# Designing an antibody Fv against mRNA interferase RelE/StbE

The target, bacterial mRNA interferase RelE/StbE: MTYSISIKRSAAKSLENIPKPDRLRIIEAIDFLRENSSAGSVLKGEFSGLRRIRVGMYRVVYEVQDTQLTILIVRIGHRRGVYR

The starting Fv, numbered sequentially along its heavy (H:) and light (L:) chains: VH: DVQLQESGPSLVKPSQTLSLTCSVTGDFYGLGYWSWIRKFPGNRLEYMGYVLLSWWQIYNPSLKSRISITRDTSKNQYYLDLNSVTTEDTATYYCANHLGKYWGQGTLVTVSA VL: DIVLTQSPATLSVTPGNSVSLSCRASQSVSDSLHWYQQKSHESPRLLIKYASILLSGIPSRFRGRGRGTRFRLSINSVETEDFGMYFCQQLFSYPDTFGGGTKLEIK

The predicted pose of the binder on its target:
């Protein structure tokens, strides 16, 4: 089952500031989720309902919207700052 | 599976705009970087630029004032416009994804008076 | 711009022998370097991504190595279908750049 990708504007802006080599790996990892929506770890607490994948020093936080067959990218950032 | 196909004119006059279309079959709904690359006579390859998310374009600085890359997801197409061409823009033009895994066949565009 | 210098420009080889192609970057590109094969009248074909990762469907006789400024593409026991042009591409810094290519031809 193949999902569409949607990305919040704030996450897209974060991606612009990431060095190109890391940005390319992050994009590849996000595209992987389209056929592997459960690949990320389930988050709990204040991030309940979201998942996360790790790409080097960066994290991608996303929501799987099964009704819409959509993966919404909520946050992208360095591991030290993505949870703010 | 993704397949790409370039279309557009093979001959363009100097000072005109070169306009090409890349038609994409298969997965067009991902983030995908959709790129244009050209090969000059003499086997020199130049990365022209790409479009991401239908609105985020990144262009080779050498082409920045002349180039536009745009995307239409409703038609599964993305486009190259190169303004004010000269004979030095004669090349084979390829559309490709950013990873370089999928390439179109290439289309030769000659700029000649 | 990061300049990629490929050597040799032409490499003549008898099928069955092994070859190594060089790509040198004017500054470090870490492992952000791809290798392509292009035969006459065909589109480039990605062989190796990120210096050393072999794409699915590419024969195991192809091997990439390197990091930083020095990269090599090896072909163990060259086959007749391997003849053609080989290009390296750096994806580390914008704009992406390509090497001038190495022509692999039959001896």
């Amino acid at each position: 089952m193949t999902y569409s990708i949607s990305i919040k504007r704030s996450a897209a802006k974060s991606l612009e500031n990431i060095p190109k080599p890391d940005r390319l790996r992050i994009i590849e990892a996000i595209d992987f989720l389209r056929e592997n929506s459960s690949a990320g770890s389930v988050l709990k607490g204040e991030f309940s309902g979201l998942r996360r994948i790790r790409v080097g020093m960066y994290r991608v936080v996303y929501e799987v919207q099964d009704t819409q067959l959509t993966i919404l990218i909520v946050r992208i950032g360095h591991r030290r700052g993505v949870y703010r | 599976d993704v397949q790409l196909q370039e279309s557009g004119p093979s001959l363009v006059k100097p000072s005109q705009t070169l306009s090409l279309t890349c038609s994409v079959t298969g997965d067009f709904y991902g983030l995908g970087y959709w790129s244009w690359i050209r090969k000059f006579p003499g086997n020199r390859l130049e990365y022209m630029g790409y479009v991401l998310l239908s609105w985020w374009q990144i262009y080779n600085p050498s082409l920045k004032s002349r180039i536009s890359i745009t995307r239409d997801t409703s038609k599964n197409q993305y486009y190259l416009d190169l303004n004010s061409v000269t004979t030095e823009d004669t090349a084979t033009y390829y559309c490709a994804n950013h990873l370089g895994k999928y390439w179109g066949q290439g289309t030769l565009v000659t700029v000649s008076a | 711009d990061i300049v990629l210098t490929q050597s040799p420009a032409t490499l003549s080889v008898t099928p069955g022998n092994s070859v190594s192609l060089s790509c040198r970057a004017s500054q470090s590109v870490s492992d952000s370097l791809h290798w392509y094969q292009q035969k006459s009248h065909e589109s480039p074909r990605l062989l190796i991504k990120y210096a050393s990762i072999l794409l699915s469907g590419i024969p195991s006789r192809f091997r990439g190595r390197g990091r930083g400024t020095r990269f090599r593409l090896s072909i163990n026991s060259v086959e007749t279908e391997d003849f053609g042009m080989y290009f390296c591409q750096q994806l580390f810094s914008y704009p992406d750049t390509f090497g001038g290519g190495t022509k692999l031809e039959i001896k």

Every structure here, and every gain, loss or tie, is a computed prediction rather than a measurement.

## Step 1: H:G30V + L:L91V

Problem: What do valines at H:Gly30 in CDR-H1 and L:Leu91 in CDR-L3 do?

Solution: The pair underperforms the starting design in silico. H:Gly30 only grazes the target, while L:Leu91 packs against target Leu24. The variant has no reliable pose, so its contacts cannot explain the loss.

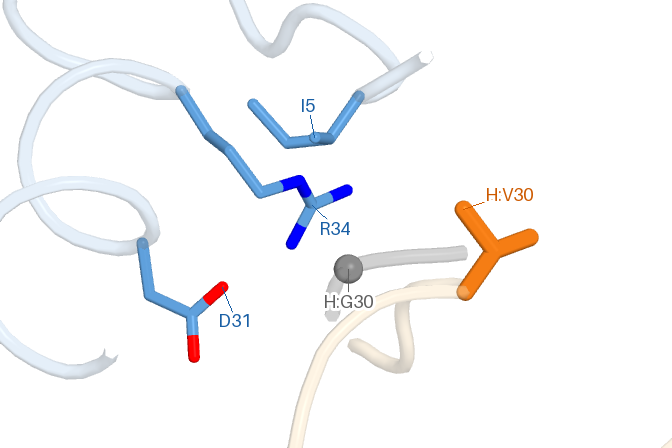
H:G30V overlaid on the earlier pose near Ile5, Asp31 and Arg34, with the old residue gray, the new orange and the target blue. Here and below, any dashes link polar atoms that lie close in one sampled model; the text follows the consensus of the predictions, so the two can differ.

## Step 2: H:L31M + H:G32H + H:L99P

Problem: How do two CDR-H1 mutations fare with a proline in CDR-H3?

Solution: They underperform in silico. Originally, H:Leu31 nestles against target Ile5, Ile27 and Ile30, H:Gly32 brushes Asp31, and H:Leu99 rests on Glu28. The new placement is too uncertain to single out a cause.

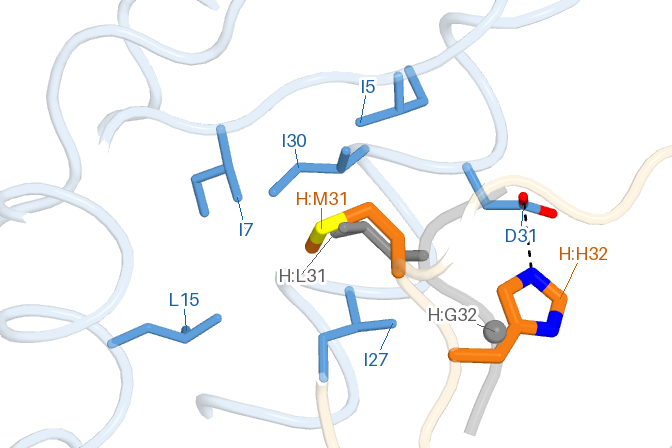
H:L31M + H:G32H with target Ile5, Ile7, Leu15, Ile27, Ile30 and Asp31.

## Step 3: L:L91V

Problem: What does L:L91V do alone?

Solution: It underperforms in silico, with no dependable pose. Valine is shorter and branches nearer the backbone, so it may fit less well against target Leu24.

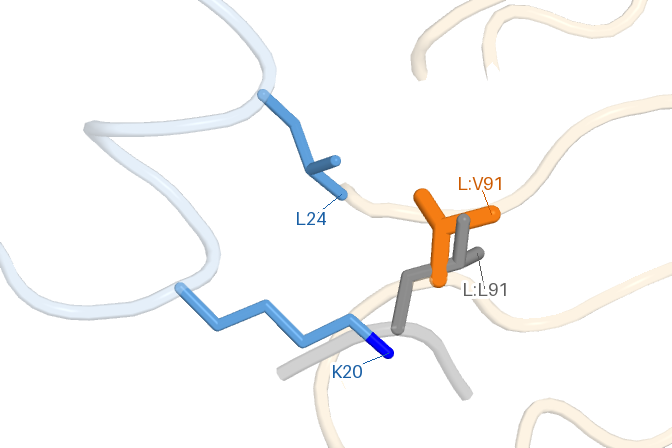
L:L91V beside target Lys20 and Leu24.

## Step 4: H:L31M + H:L52M + H:W55I

Problem: What if H:L31M accompanies two hydrophobic swaps in CDR-H2?

Solution: In silico, the trio underperforms. It alters the well-packed H:Leu31 and two marginal contacts, H:Leu52 with target Ile27 and H:Trp55 with Glu16. What replaces them remains unresolved.

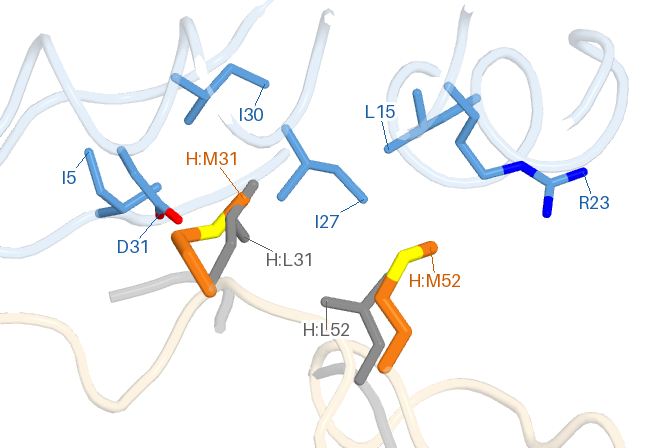
H:L31M + H:L52M among target Ile5, Leu15, Arg23, Ile27, Ile30 and Asp31.

## Step 5: H:W56F + L:L91A

Problem: What follows from smaller side chains in CDR-H2 and CDR-L3?

Solution: This variant underperforms in silico. H:Trp56 lies against target Glu16 and Arg23, and L:Leu91 against Leu24. Shrinking both may sacrifice packing, but no trustworthy pose confirms it.

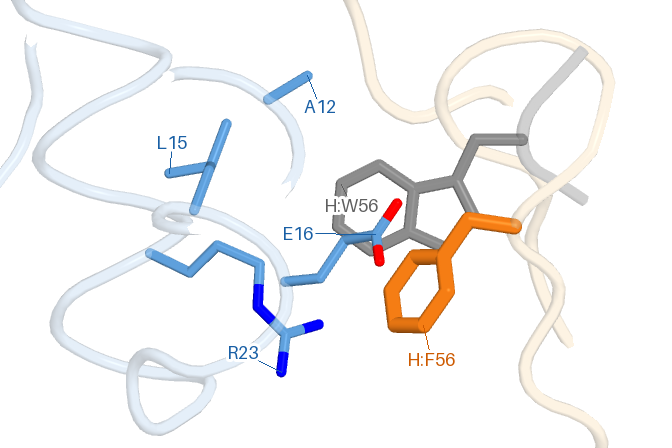
H:W56F near target Ala12, Leu15, Glu16 and Arg23.

## Step 6: L:Y94D

Problem: How does aspartate compare with tyrosine at L:94 in CDR-L3?

Solution: It outperforms the start by a wide margin in silico and becomes the running best. Tyrosine merely skims target Lys20, whereas aspartate packs against it and forms a salt bridge. That charge pairing probably drives the gain. H:Leu53 also picks up target Ala12.

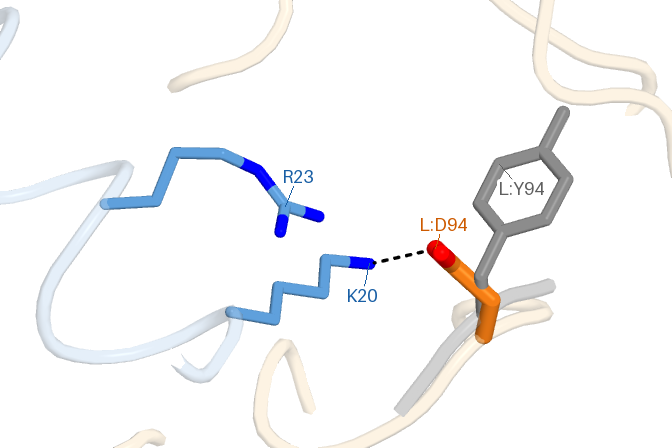
L:Y94D with target Lys20 and Arg23.

## Step 7: H:Y29Q + H:W56L + L:F92Y

Problem: What comes of replacing aromatics in CDR-H1, CDR-H2 and CDR-L3 together?

Solution: The combination underperforms the running best in silico. H:Trp56 covers target Leu15, Glu16 and Arg23, but leucine keeps only Glu16, a plausible cause. H:29 remains peripheral, and L:92 stays on target Pro21.

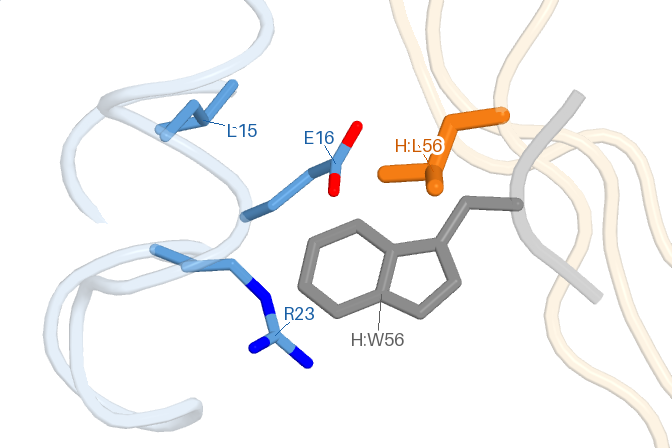
H:W56L facing target Leu15, Glu16 and Arg23.

## Step 8: L:F92Y

Problem: What does adding a hydroxyl to L:Phe92 do by itself?

Solution: The variant roughly ties in silico and is not kept. Either ring packs on target Pro21, so the hydroxyl seems to matter little. Elsewhere, H:Tyr33 loses its packing on target Ile27.

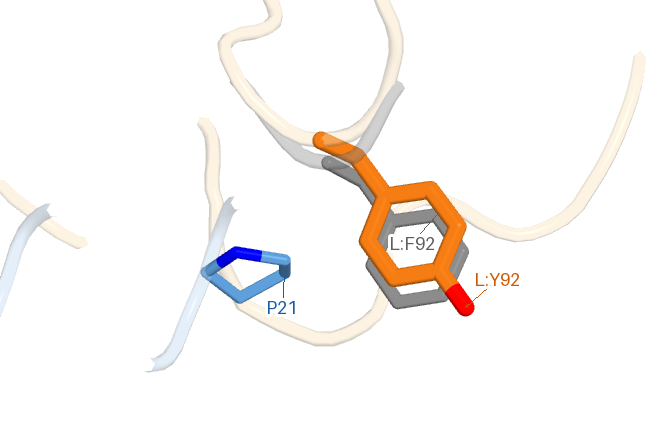
L:F92Y against target Pro21.

## Step 9: H:L99Q + L:S32V + L:F92Y

Problem: What if L:F92Y joins mutations in CDR-H3 and CDR-L1?

Solution: Together they outperform the running best in silico, and all three carry forward. L:Val32 packs on target Pro21, which serine hardly reaches, joining L:Tyr92 around that nonpolar ring. H:Gln99 gives up leucine's packing on target Leu24 but retains Glu28, a fitting neighbor for a polar amide. Since L:F92Y alone is neutral, the gain probably involves one or both of the others.

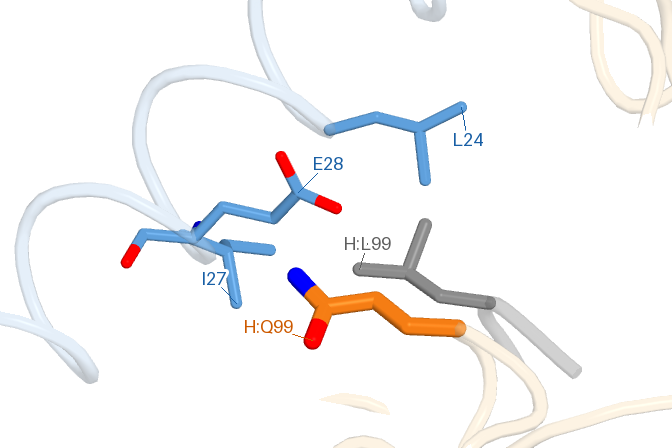
H:L99Q near target Leu24, Ile27 and Glu28.

## Step 10: H:Y50F + L:Y50M

Problem: What happens when CDR-H2 and CDR-L2 each trade a tyrosine?

Solution: The result underperforms in silico. L:Tyr50 packs on target Arg25 and Glu28, while methionine just grazes Arg25. H:50 loses its faint touch on target Lys20 and Arg23. New contacts, H:Leu53 with Ile7 and a salt bridge from L:Asp94 to Arg23, apparently fail to compensate.

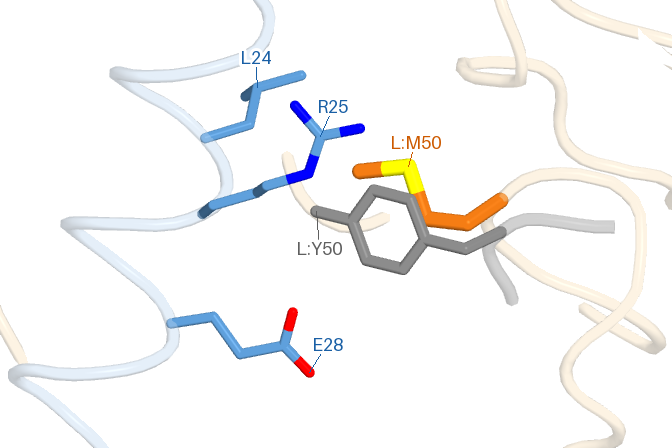
L:Y50M with target Leu24, Arg25 and Glu28.

## Step 11: L:L91V + L:D94Y

Problem: How does CDR-L3 respond to valine at L:91 with tyrosine restored at L:94?

Solution: The design underperforms heavily in silico, and its pose is uncertain. It removes the salt bridge to target Lys20 and replaces L:Leu91, which packs on Leu24 and makes a backbone hydrogen bond with Lys20. Steps 3 and 6 suggest both mutations contribute.

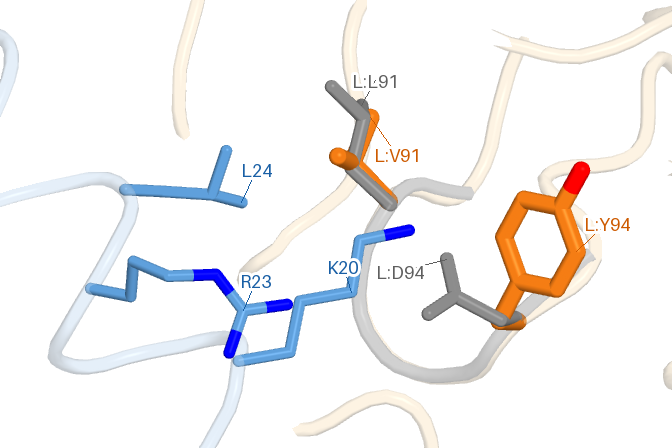
L:L91V + L:D94Y overlaid on the earlier pose, with target Lys20, Arg23 and Leu24.

## Step 12: H:Y29N + H:G30V

Problem: What do asparagine and valine do side by side in CDR-H1?

Solution: They outperform the running best in silico, and both are kept. H:Asn29 hydrogen-bonds to target Asp31, where tyrosine only skirted Ser4 and Ile5. H:Val30 lightly touches Ile7 as well as Ile5. H:Asp27 trades a backbone hydrogen bond with target Arg34 for packing and a salt bridge, and H:Gln99 gains a hydrogen bond to the Leu24 backbone. The benefit may be spread across these adjustments.

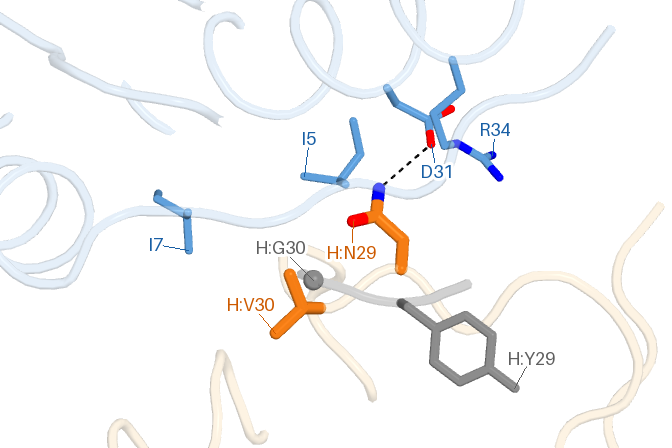
H:Y29N + H:G30V, with the old binder overlaid on the new pose, near target Ile5, Ile7, Asp31 and Arg34.

## Step 13: L:Y50I

Problem: How does isoleucine compare with the CDR-L2 tyrosine?

Solution: Isoleucine underperforms in silico. It keeps no stable target contact, and H:Gln99 also slips off target Glu28. Tyrosine's long, flat side chain seems better suited to lying along Arg25 and Glu28.

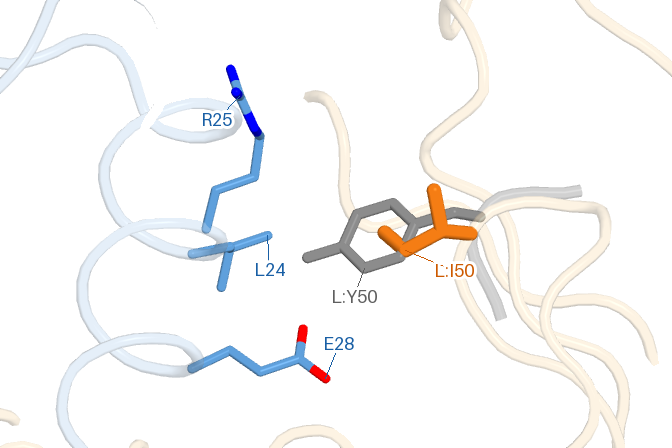
L:Y50I near target Leu24, Arg25 and Glu28.

## Step 14: H:N29V

Problem: What changes with a nonpolar residue at H:29?

Solution: Performance in silico is about level, so asparagine stays. Valine loses the hydrogen bond to target Asp31 and only brushes Arg34, suggesting that this bond is dispensable.

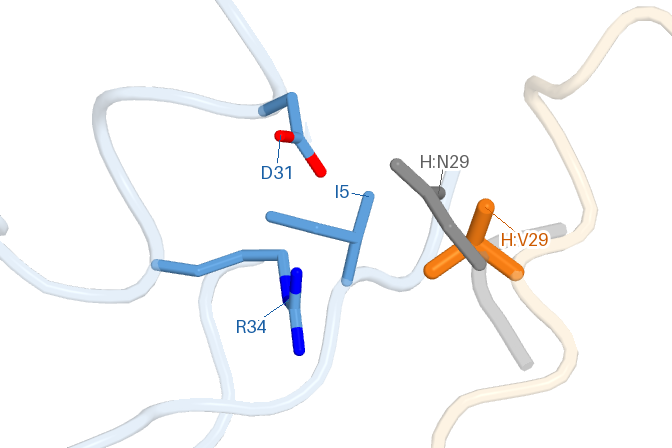
H:N29V with target Ile5, Asp31 and Arg34.

## Step 15: H:N29L + H:Q57K + L:L91V

Problem: How does leucine at H:29 combine with a CDR-H2 lysine and L:L91V?

Solution: The set underperforms in silico. H:Leu29 swaps the bond to target Asp31 for packing on Arg34, while H:His98 gains a hydrogen bond to Asp31. H:57 stays clear of the target, and L:Val91 still packs on Leu24. The contacts offer no clear cause, though step 3 casts suspicion on L:L91V.

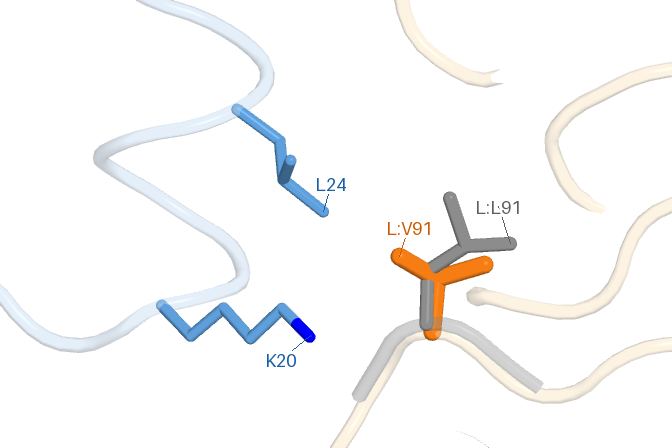
L:L91V alongside target Lys20 and Leu24.

## Step 16: L:D94S

Problem: How does an uncharged polar residue do at L:94?

Solution: Serine underperforms aspartate in silico. A hydrogen bond to target Lys20 replaces the salt bridge and packing, and H:Gln99 loses Glu28. With tyrosine also inferior, the negative charge appears to matter.

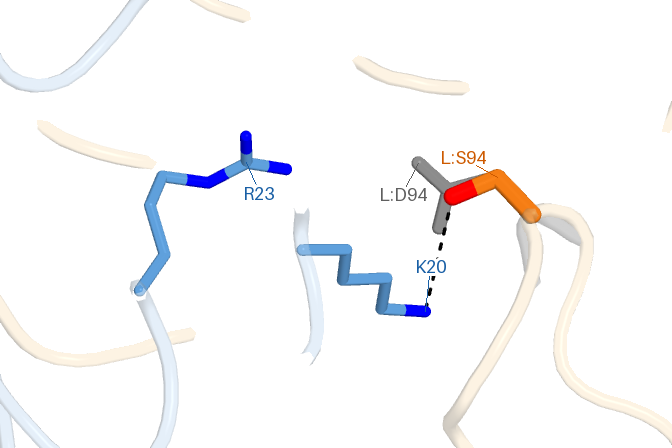
L:D94S beside target Lys20 and Arg23.

## Step 17: L:Y50D

Problem: What does aspartate do at L:50, next to target Arg25?

Solution: It underperforms sharply in silico. Aspartate scarcely reaches Arg25 and forms no salt bridge, while packing also lapses between H:Asp27 and target Arg34 and between H:Gln99 and Glu28. Repulsion from Glu28 may compound the loss of the ring.

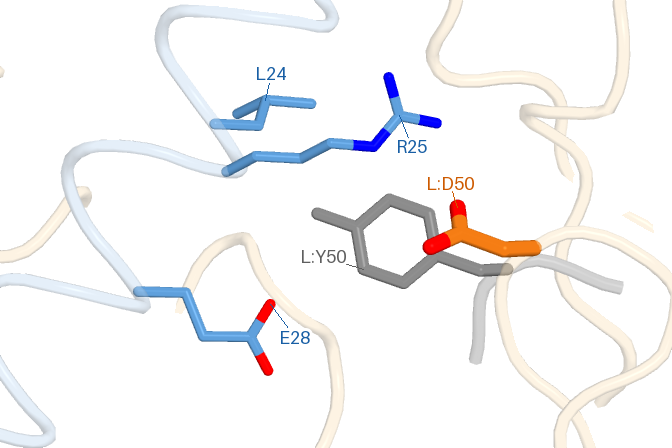
L:Y50D near target Leu24, Arg25 and Glu28.

## Step 18: H:L31G + L:Y92W

Problem: What if CDR-H1 loses a side chain while CDR-L3 gains a larger ring?

Solution: In silico, the pair underperforms by a large margin. L:Trp92 still packs on target Pro21, but H:Gly31 forfeits leucine's packing on Ile7 and Ile30, making it the likelier cause. H:Leu53 picks up Ile7, yet H:Asp27 loses packing on Arg34, H:Gln99 its bond to Leu24, and L:Lys49 its salt bridge to Glu28.

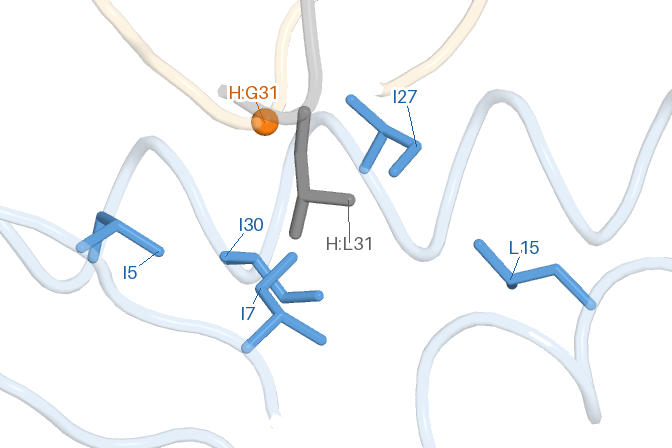
H:L31G among target Ile5, Ile7, Leu15, Ile27 and Ile30.

## The final design

The overall best comes from step 12 and carries H:Y29N + H:G30V + H:L99Q + L:S32V + L:F92Y + L:Y94D. It far outperforms the start in silico, with moderate confidence in the predicted interface.

Its sequence: VH: DVQLQESGPSLVKPSQTLSLTCSVTGDFNVLGYWSWIRKFPGNRLEYMGYVLLSWWQIYNPSLKSRISITRDTSKNQYYLDLNSVTTEDTATYYCANHQGKYWGQGTLVTVSA VL: DIVLTQSPATLSVTPGNSVSLSCRASQSVSDVLHWYQQKSHESPRLLIKYASILLSGIPSRFRGRGRGTRFRLSINSVETEDFGMYFCQQLYSDPDTFGGGTKLEIK

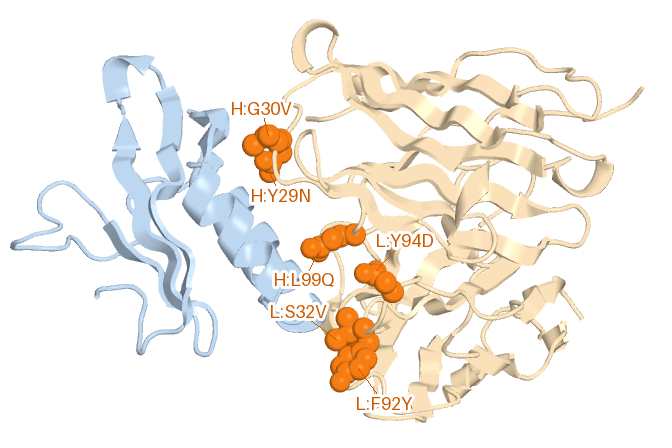
The final complex, with the target pale blue, the binder pale orange and the mutated side chains as orange spheres.

## What this target wants

The predictions favor complementary charges along the target's helical face. The best-supported is L:Asp94 at Lys20, alongside L:Asp96. L:Asp31 with Arg25, framework L:Lys49 with Glu28 and H:Asp27 with Arg34 also form modelled salt bridges, though none is tested by mutation.

They also favor well-fitted packing: L:Tyr50 along Arg25 and Glu28, L:Leu91 on Leu24, and L:Val32 with phenylalanine or tyrosine at L:92 around Pro21. On the heavy chain, H:Leu31 meets Ile7 and Ile30, H:Trp56 spans Leu15, Glu16 and Arg23, and the unmutated H:Tyr33 covers Leu24 and Ile27. Polar H:Gln99 fits beside Glu28, while H:29 accepts asparagine or valine.

The predictions argue against removing the charge at L:94, shortening L:Leu91 or losing the ring at L:50, especially to aspartate. Replacing H:Leu31 or H:Trp56 also looks unfavorable, although that evidence comes only from combined mutations.